# Fitting a nanobody to a DPANN nucleotidyltransferase domain

A proline at the end of a run of acidic loop residues marked the site, with a tyrosine-bearing helix alongside. The target was a nucleotidyltransferase domain-containing protein from the DPANN group, and the binder was a 116-residue nanobody.

Target sequence: MVQKTAQIKNLELATKFKKKIGKSIDLDRFILFGSRAGSGFRQDSDFDLLIISKDFEKIPWYKRAGRFYLMWDEDYPLEILCYTPEEIERRKGKVGIISEAMQKGVEI

Starting nanobody: QVQLVESGGGLVRTGGSLRLSCAASGSSILLLFTKWYRQAPGLQREWIATINHKGRARYASSVEGRFTGSRENEETVYLYLNNLEPEDTAVYYCEVFVLQTLRRYWGQGTQVTVSS

Computed backbone of the complex, before any changes:
Amino acid sequence: MVQKTAQIKNLELATKFKKKIGKSIDLDRFILFGSRAGSGFRQDSDFDLLIISKDFEKIPWYKRAGRFYLMWDEDYPLEILCYTPEEIERRKGKVGIISEAMQKGVEI
Amino acid sequence: QVQLVESGGGLVRTGGSLRLSCAASGSSILLLFTKWYRQAPGLQREWIATINHKGRARYASSVEGRFTGSRENEETVYLYLNNLEPEDTAVYYCEVFVLQTLRRYWGQGTQVTVSS
Repeated sequence: MVQKTAQIKNLELATKFKKKIGKSIDLDRFILFGSRAGSGFRQDSDFDLLIISKDFEKIPWYKRAGRFYLMWDEDYPLEILCYTPEEIERRKGKVGIISEAMQKGVEI
Repeated sequence: QVQLVESGGGLVRTGGSLRLSCAASGSSILLLFTKWYRQAPGLQREWIATINHKGRARYASSVEGRFTGSRENEETVYLYLNNLEPEDTAVYYCEVFVLQTLRRYWGQGTQVTVSS
């Protein structure tokens, strides 16, 4: 009961953020992954987000996430990965954080 | 390159107060998240507070109401330790997440000792 309520809160916070950033970019996919996508998270756990958009195509990888961090109003830590759909497709089948996010994450 | 310095520890009596500082130096620094941890002798490291880039904070239940985090500026965060008890004796560490590098940095820690 309490654990399901906390998971619902995580989804609500991620959804609120998706709506906020979607005003500034055209989102292809938005995925909550890591511990807050499931039941094993702690009070100090990060929100882990994978943001997929064609709008990142002309932005160097290291410049993609910064403005989104500044738009996060919550007092939970945040880690953001930003990729184009093509970049995700190239990583299909490779072991790593992207593969885990795509397989075990919750699409918002 | 980013260098991180914790300071403000010391010896204080029960009921006393201290202000810890977590300051980053380097070219163009903005702390997105600052986490405070502490480690007492023989115990595991304990998360105690997180301060976001807007200065809002979350606290572990063990310190809530006694400790207050605040953002001084883009590169410096304070942690105010009030109503200190001997159980608060520990080395206090900060971990920062820096916007310009998207990397995490740790300080060397600052000792807090609370005497009865």

All structures and binding effects described here were computed, not measured. Numbering runs sequentially along each chain, without an antibody scheme. Each mutant was made from the working design, meaning the best one up to that point, and compared with it.

## 1. Phe33 to Leu

The predicted effect of Phe33 to Leu on affinity was strongly detrimental. In CDR1, the phenylalanine had rested against the target's Trp72, Pro77 and Leu78. The mutant could not be placed reliably on the target, so a need for the ring was only an inference.

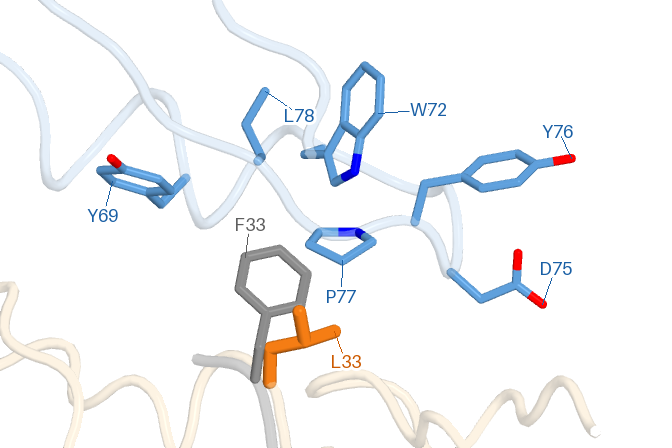
Phe33 to Leu, with the old side chain gray, the new one orange, and target residues including Trp72, Pro77 and Leu78 blue. In every panel, a dashed line is a polar contact in that particular model; the text counts only contacts that most of the models share.

## 2. Asn52 to Arg and Arg58 to Leu

Applied together in CDR2, Asn52 to Arg and Arg58 to Leu were predicted to harm binding severely. Asn52 had hydrogen-bonded to the backbone of target Glu74, and Arg58 to target Tyr76. No trustworthy bound arrangement emerged, and neither mutation could be blamed alone.

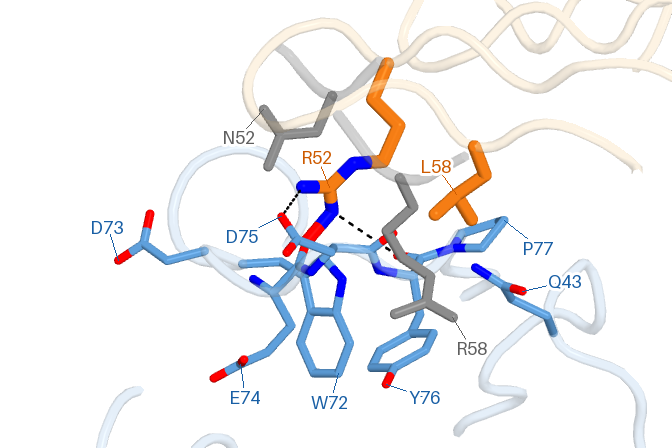
Asn52 to Arg and Arg58 to Leu beside target Glu74, Asp75 and Tyr76.

## 3. His53 to Arg

With His53 to Arg introduced, predicted affinity rose. The CDR2 histidine had simply leaned on target Leu70. Arginine kept that contact, hydrogen-bonded to the same residue's backbone and formed a salt bridge with target Asp73. A long, positive side chain probably suited this junction of helix and acidic loop. Arg53 entered the working design.

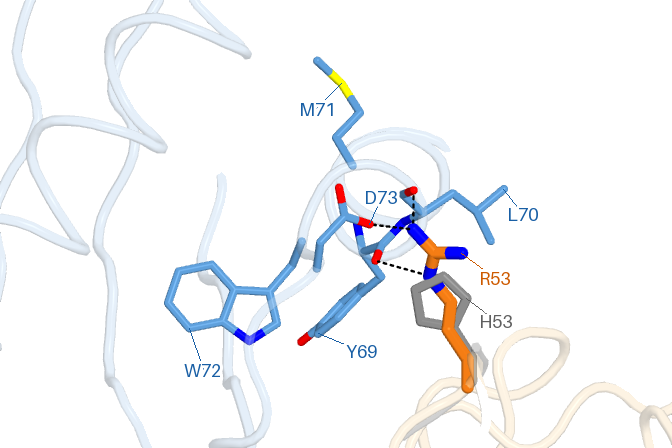
His53 to Arg near target Leu70 and Asp73.

## 4. Phe97 to Lys

Carrying Phe97 to Lys, the modelled complex appeared more stable than the working design. Like the phenylalanine, this CDR3 lysine lay against target Tyr69, but its charged tip also paired with target Glu79, a plausible source of the gain. Elsewhere, binder Lys35 switched its salt bridge from target Asp46 to Asp44, and binder Phe33 lost some packing. Lys97 was carried forward.

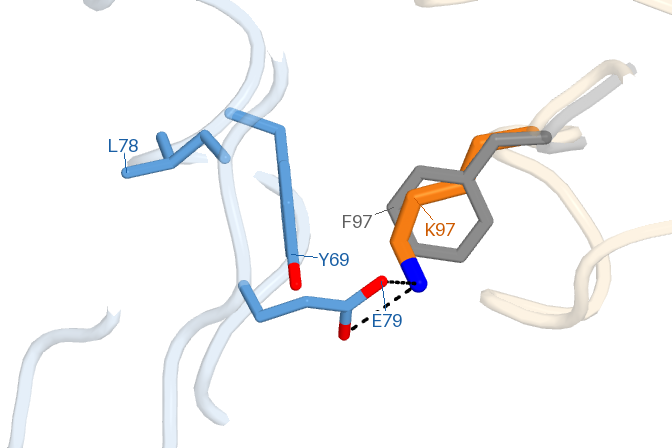
Phe97 to Lys with target Tyr69, Leu78 and Glu79.

## 5. Leu32 to Tyr and Tyr59 to Gln

For predicted binding, Leu32 to Tyr with Tyr59 to Gln was highly detrimental. The new CDR1 tyrosine stayed against target Tyr69 and hydrogen-bonded to its backbone, while position 59 in CDR2 lost a glancing contact with target Gln43. Binder Thr50 and Leu99 came away from target Pro77 and Gly66, respectively. The overall fit may have suffered, through either mutation or both.

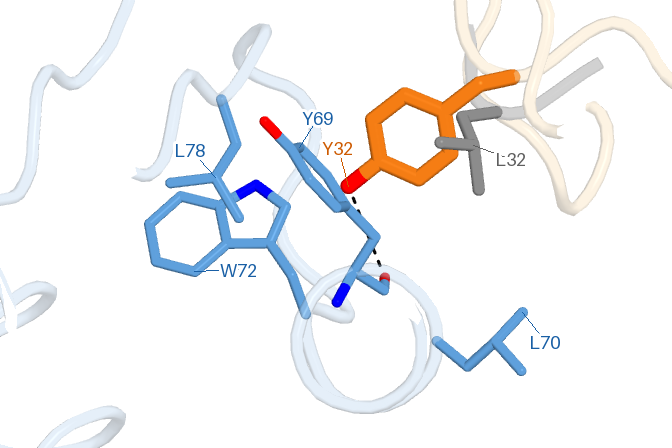
Leu32 to Tyr among target Tyr69, Leu70, Trp72 and Leu78.

## 6. Arg58 to Trp

The computed effect of Arg58 to Trp was a large loss of affinity. Arginine had lain along target Asp75 and Tyr76, whereas tryptophan held only Asp75. Binder Asn52 and Arg56 also lost their hydrogen bonds to the target loop's backbone, suggesting that the bulky ring disturbed its CDR2 neighbours.

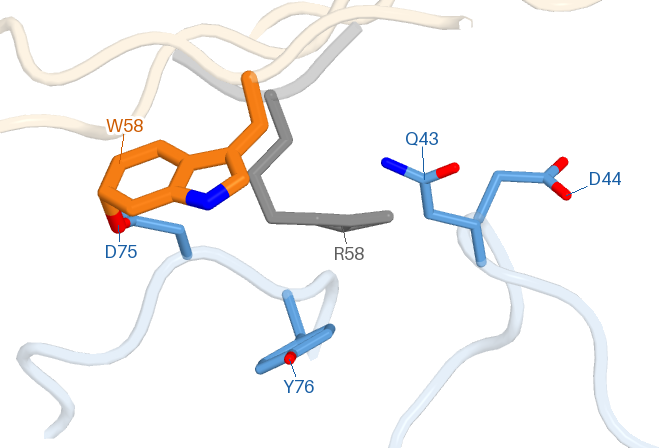
Arg58 to Trp beside target Asp75 and Tyr76.

## 7. Leu102 to Lys

In this nanobody, Leu102 to Lys was predicted to weaken binding. The CDR3 leucine had sat against target Tyr69, and lysine traded that contact for a hydrogen bond to the backbone of target Tyr62. Nonpolar packing on the helix was apparently worth more.

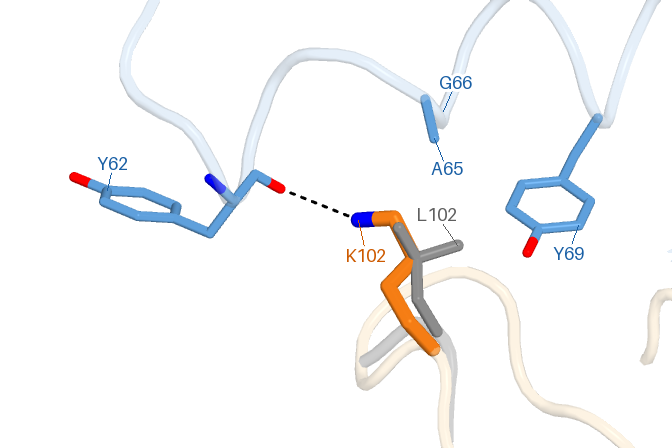
Leu102 to Lys near target Tyr62 and Tyr69.

## 8. Arg53 to Asp

Once Arg53 to Asp was introduced, computed affinity fell. The salt bridge to target Asp73 and the hydrogen bond to target Leu70 disappeared, leaving aspartate just brushing Leu70 and Trp72. Short reach and a negative charge near an acidic loop probably both counted against it.

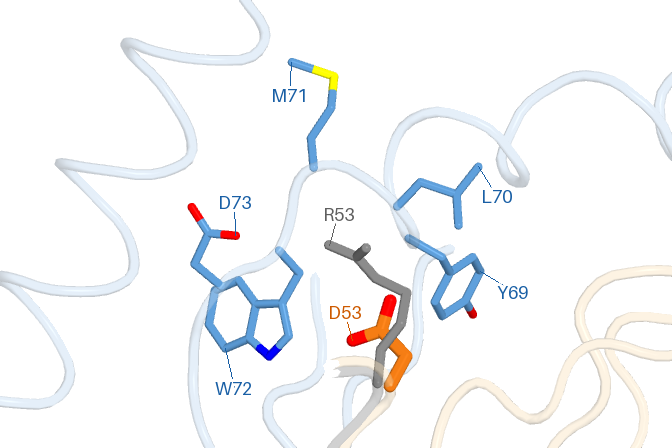
Arg53 to Asp with target Leu70, Trp72 and Asp73.

## 9. Phe33 to Leu and Arg58 to Leu

Bearing Phe33 to Leu and Arg58 to Leu, the modelled complex looked far less stable than the working design. Leu33 still met target Pro77, and Leu58 still met target Asp75 and Tyr76, so the direct contacts explained little. Nearby, binder Thr50 lost target Pro77, and the salt bridge from binder Lys35 returned to target Asp46.

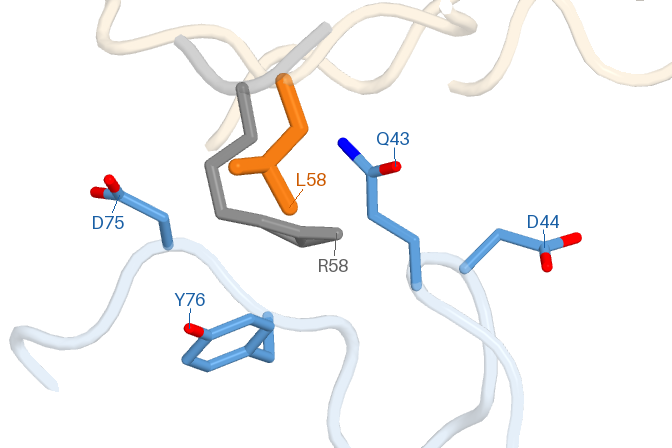
Arg58 to Leu near target Gln43, Asp75 and Tyr76.

## 10. Phe33 to Leu

As far as predicted binding went, Phe33 to Leu alone was very detrimental. Leucine touched target Pro77 and added Tyr76, but binder Lys35 lost its bonds to target Asp44, and binder Thr50 again left Pro77. The flat ring may have supported the surrounding interface in a way leucine could not. This mutation was enough to account for the previous result, leaving the effect of Leu58 unresolved.

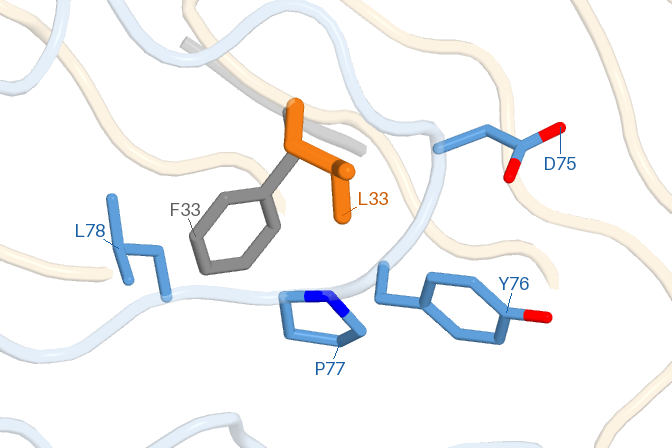
Phe33 to Leu beside target Tyr76, Pro77 and Leu78.

## 11. Thr50 to Val and Arg58 to Ile

The expected effect of Thr50 to Val with Arg58 to Ile on affinity was beneficial. Valine kept threonine's contact with target Pro77 and added Asp44. Isoleucine kept target Asp75 and Tyr76 and added Gln43. These branched, nonpolar CDR2 residues each spanned both target loops, which may have tightened the fit, although neither could be credited separately. Both joined the working design.

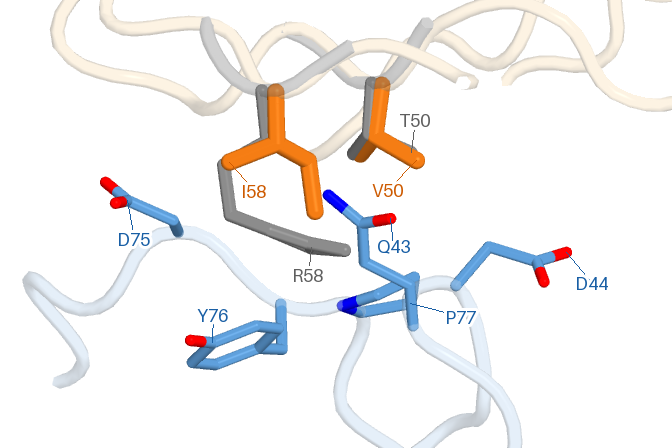
Thr50 to Val and Arg58 to Ile with target Gln43, Asp44, Asp75, Tyr76 and Pro77.

## 12. Arg56 to Thr and Leu102 to Ile

Applied as a pair, Arg56 to Thr and Leu102 to Ile were predicted to impair binding. In CDR2, arginine had bonded to the backbone of target Asp73 and formed a salt bridge with Asp75, which threonine only grazed. In CDR3, isoleucine kept target Tyr69 but lost Gly66. Either loss could have mattered.

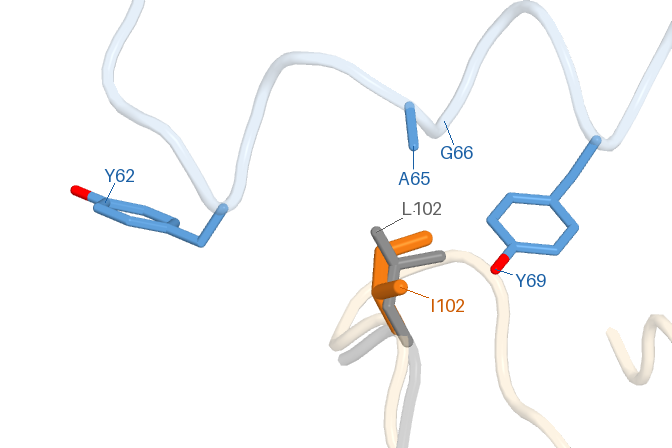
Leu102 to Ile near target Gly66 and Tyr69.

## 13. Leu99 to Phe

With Leu99 to Phe in place, predicted affinity held about steady. Both side chains at this CDR3 position covered Gly66 and Leu70 on the target helix, so the larger ring found no new partner. The working design kept leucine.

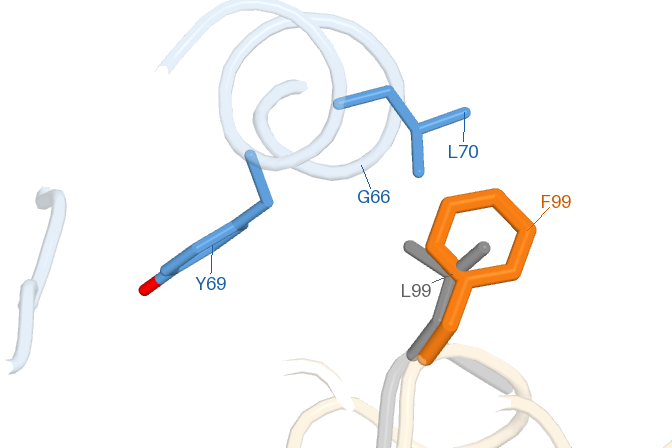
Leu99 to Phe beside target Gly66, Tyr69 and Leu70.

## 14. Leu99 to Arg

Carrying Leu99 to Arg, the modelled complex appeared about as stable as the working design. Arginine preserved the packing on target Gly66 and Leu70 and added a hydrogen bond to the Gly66 backbone. That bond may only have repaid the cost of removing water from a charged group. Leucine again stayed.

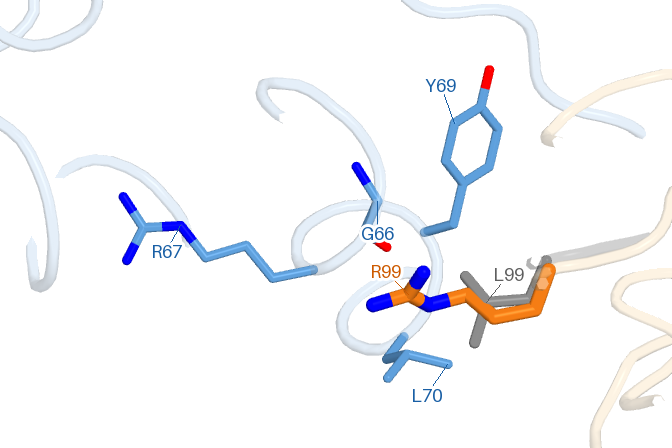
Leu99 to Arg with target Gly66, Arg67 and Leu70.

## 15. Val50 to Ile

In terms of expected binding, Val50 to Ile was roughly neutral. Isoleucine met target Asp44 and Pro77 just as valine had. Binder Lys35, Asn52 and Ile58 each shed some packing, at no evident net cost. Valine was retained.

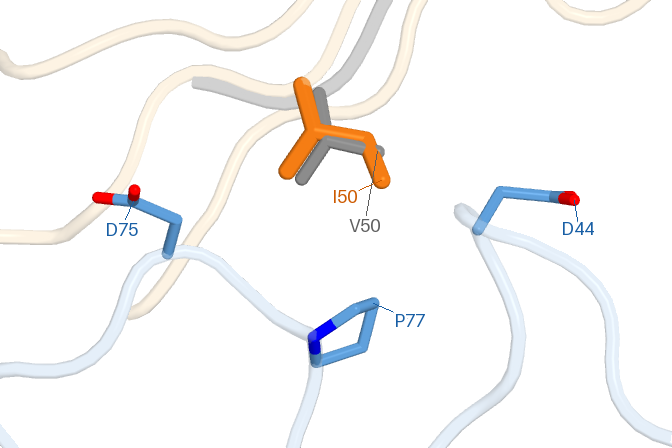
Val50 to Ile near target Asp44, Asp75 and Pro77.

## 16. Asn52 to Leu

The predicted effect of Asn52 to Leu on affinity was severely detrimental. Asparagine had hydrogen-bonded to target Asp75 and the backbone of Glu74. Leucine lay against target Asp75, Tyr76 and Pro77 but could not replace those bonds, and binder Val50 lost its hold on target Asp44 and Pro77. The loop seemed to need a small polar partner here.

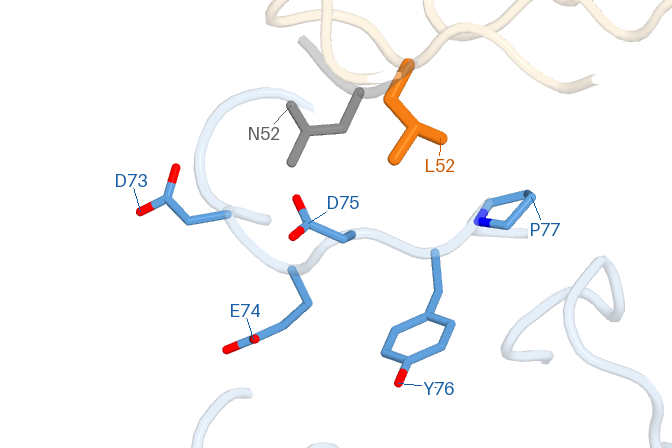
Asn52 to Leu beside target Glu74, Asp75, Tyr76 and Pro77.

## The resulting design and the target's preferences

The best design overall was mutant 11, which carried Thr50 to Val, His53 to Arg, Arg58 to Ile and Phe97 to Lys. It was predicted to bind far better than the starting nanobody, and its interface was modelled with confidence.

Final nanobody: QVQLVESGGGLVRTGGSLRLSCAASGSSILLLFTKWYRQAPGLQREWIAVINRKGRAIYASSVEGRFTGSRENEETVYLYLNNLEPEDTAVYYCEVKVLQTLRRYWGQGTQVTVSS

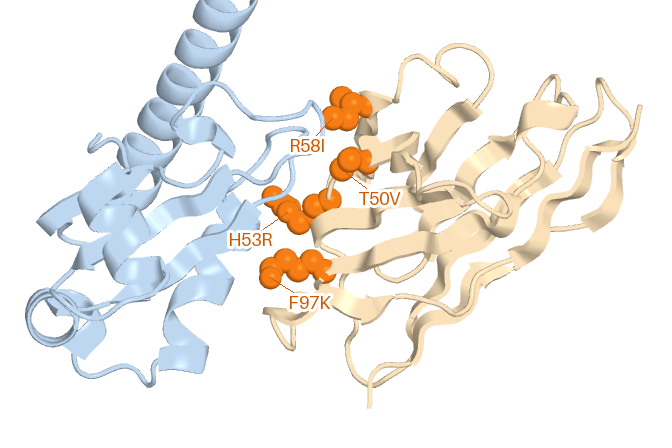
The final complex, with the target pale blue, the binder pale orange and the side chains that differ from the start as orange spheres.

The predictions favored positive side chains within reach of the target's acids. Binder Arg53 and Arg56 paired with target Asp73 and Asp75, binder Lys35 with target Asp44, and binder Lys97 and Arg104 with target Glu79. Added charge without an acidic partner brought no gain at binder positions 99 and 102.

They also favored close packing: the binder's aromatic Phe33 on target Pro77, its branched Val50 and Ile58 together across the loops, and its Leu32 and Leu102 on target Tyr69. Framework Trp47 covered target Gln43 and Asp44 but, like binder Lys35 and Arg104, was never varied. Binder position 50 tolerated isoleucine, and position 99 tolerated phenylalanine or arginine.

Finally, the predictions favored keeping the hydrogen-bonding amide of binder Asn52, and avoiding leucine at binder position 33 or 52, aspartate at 53, tryptophan at 58 and lysine at 102.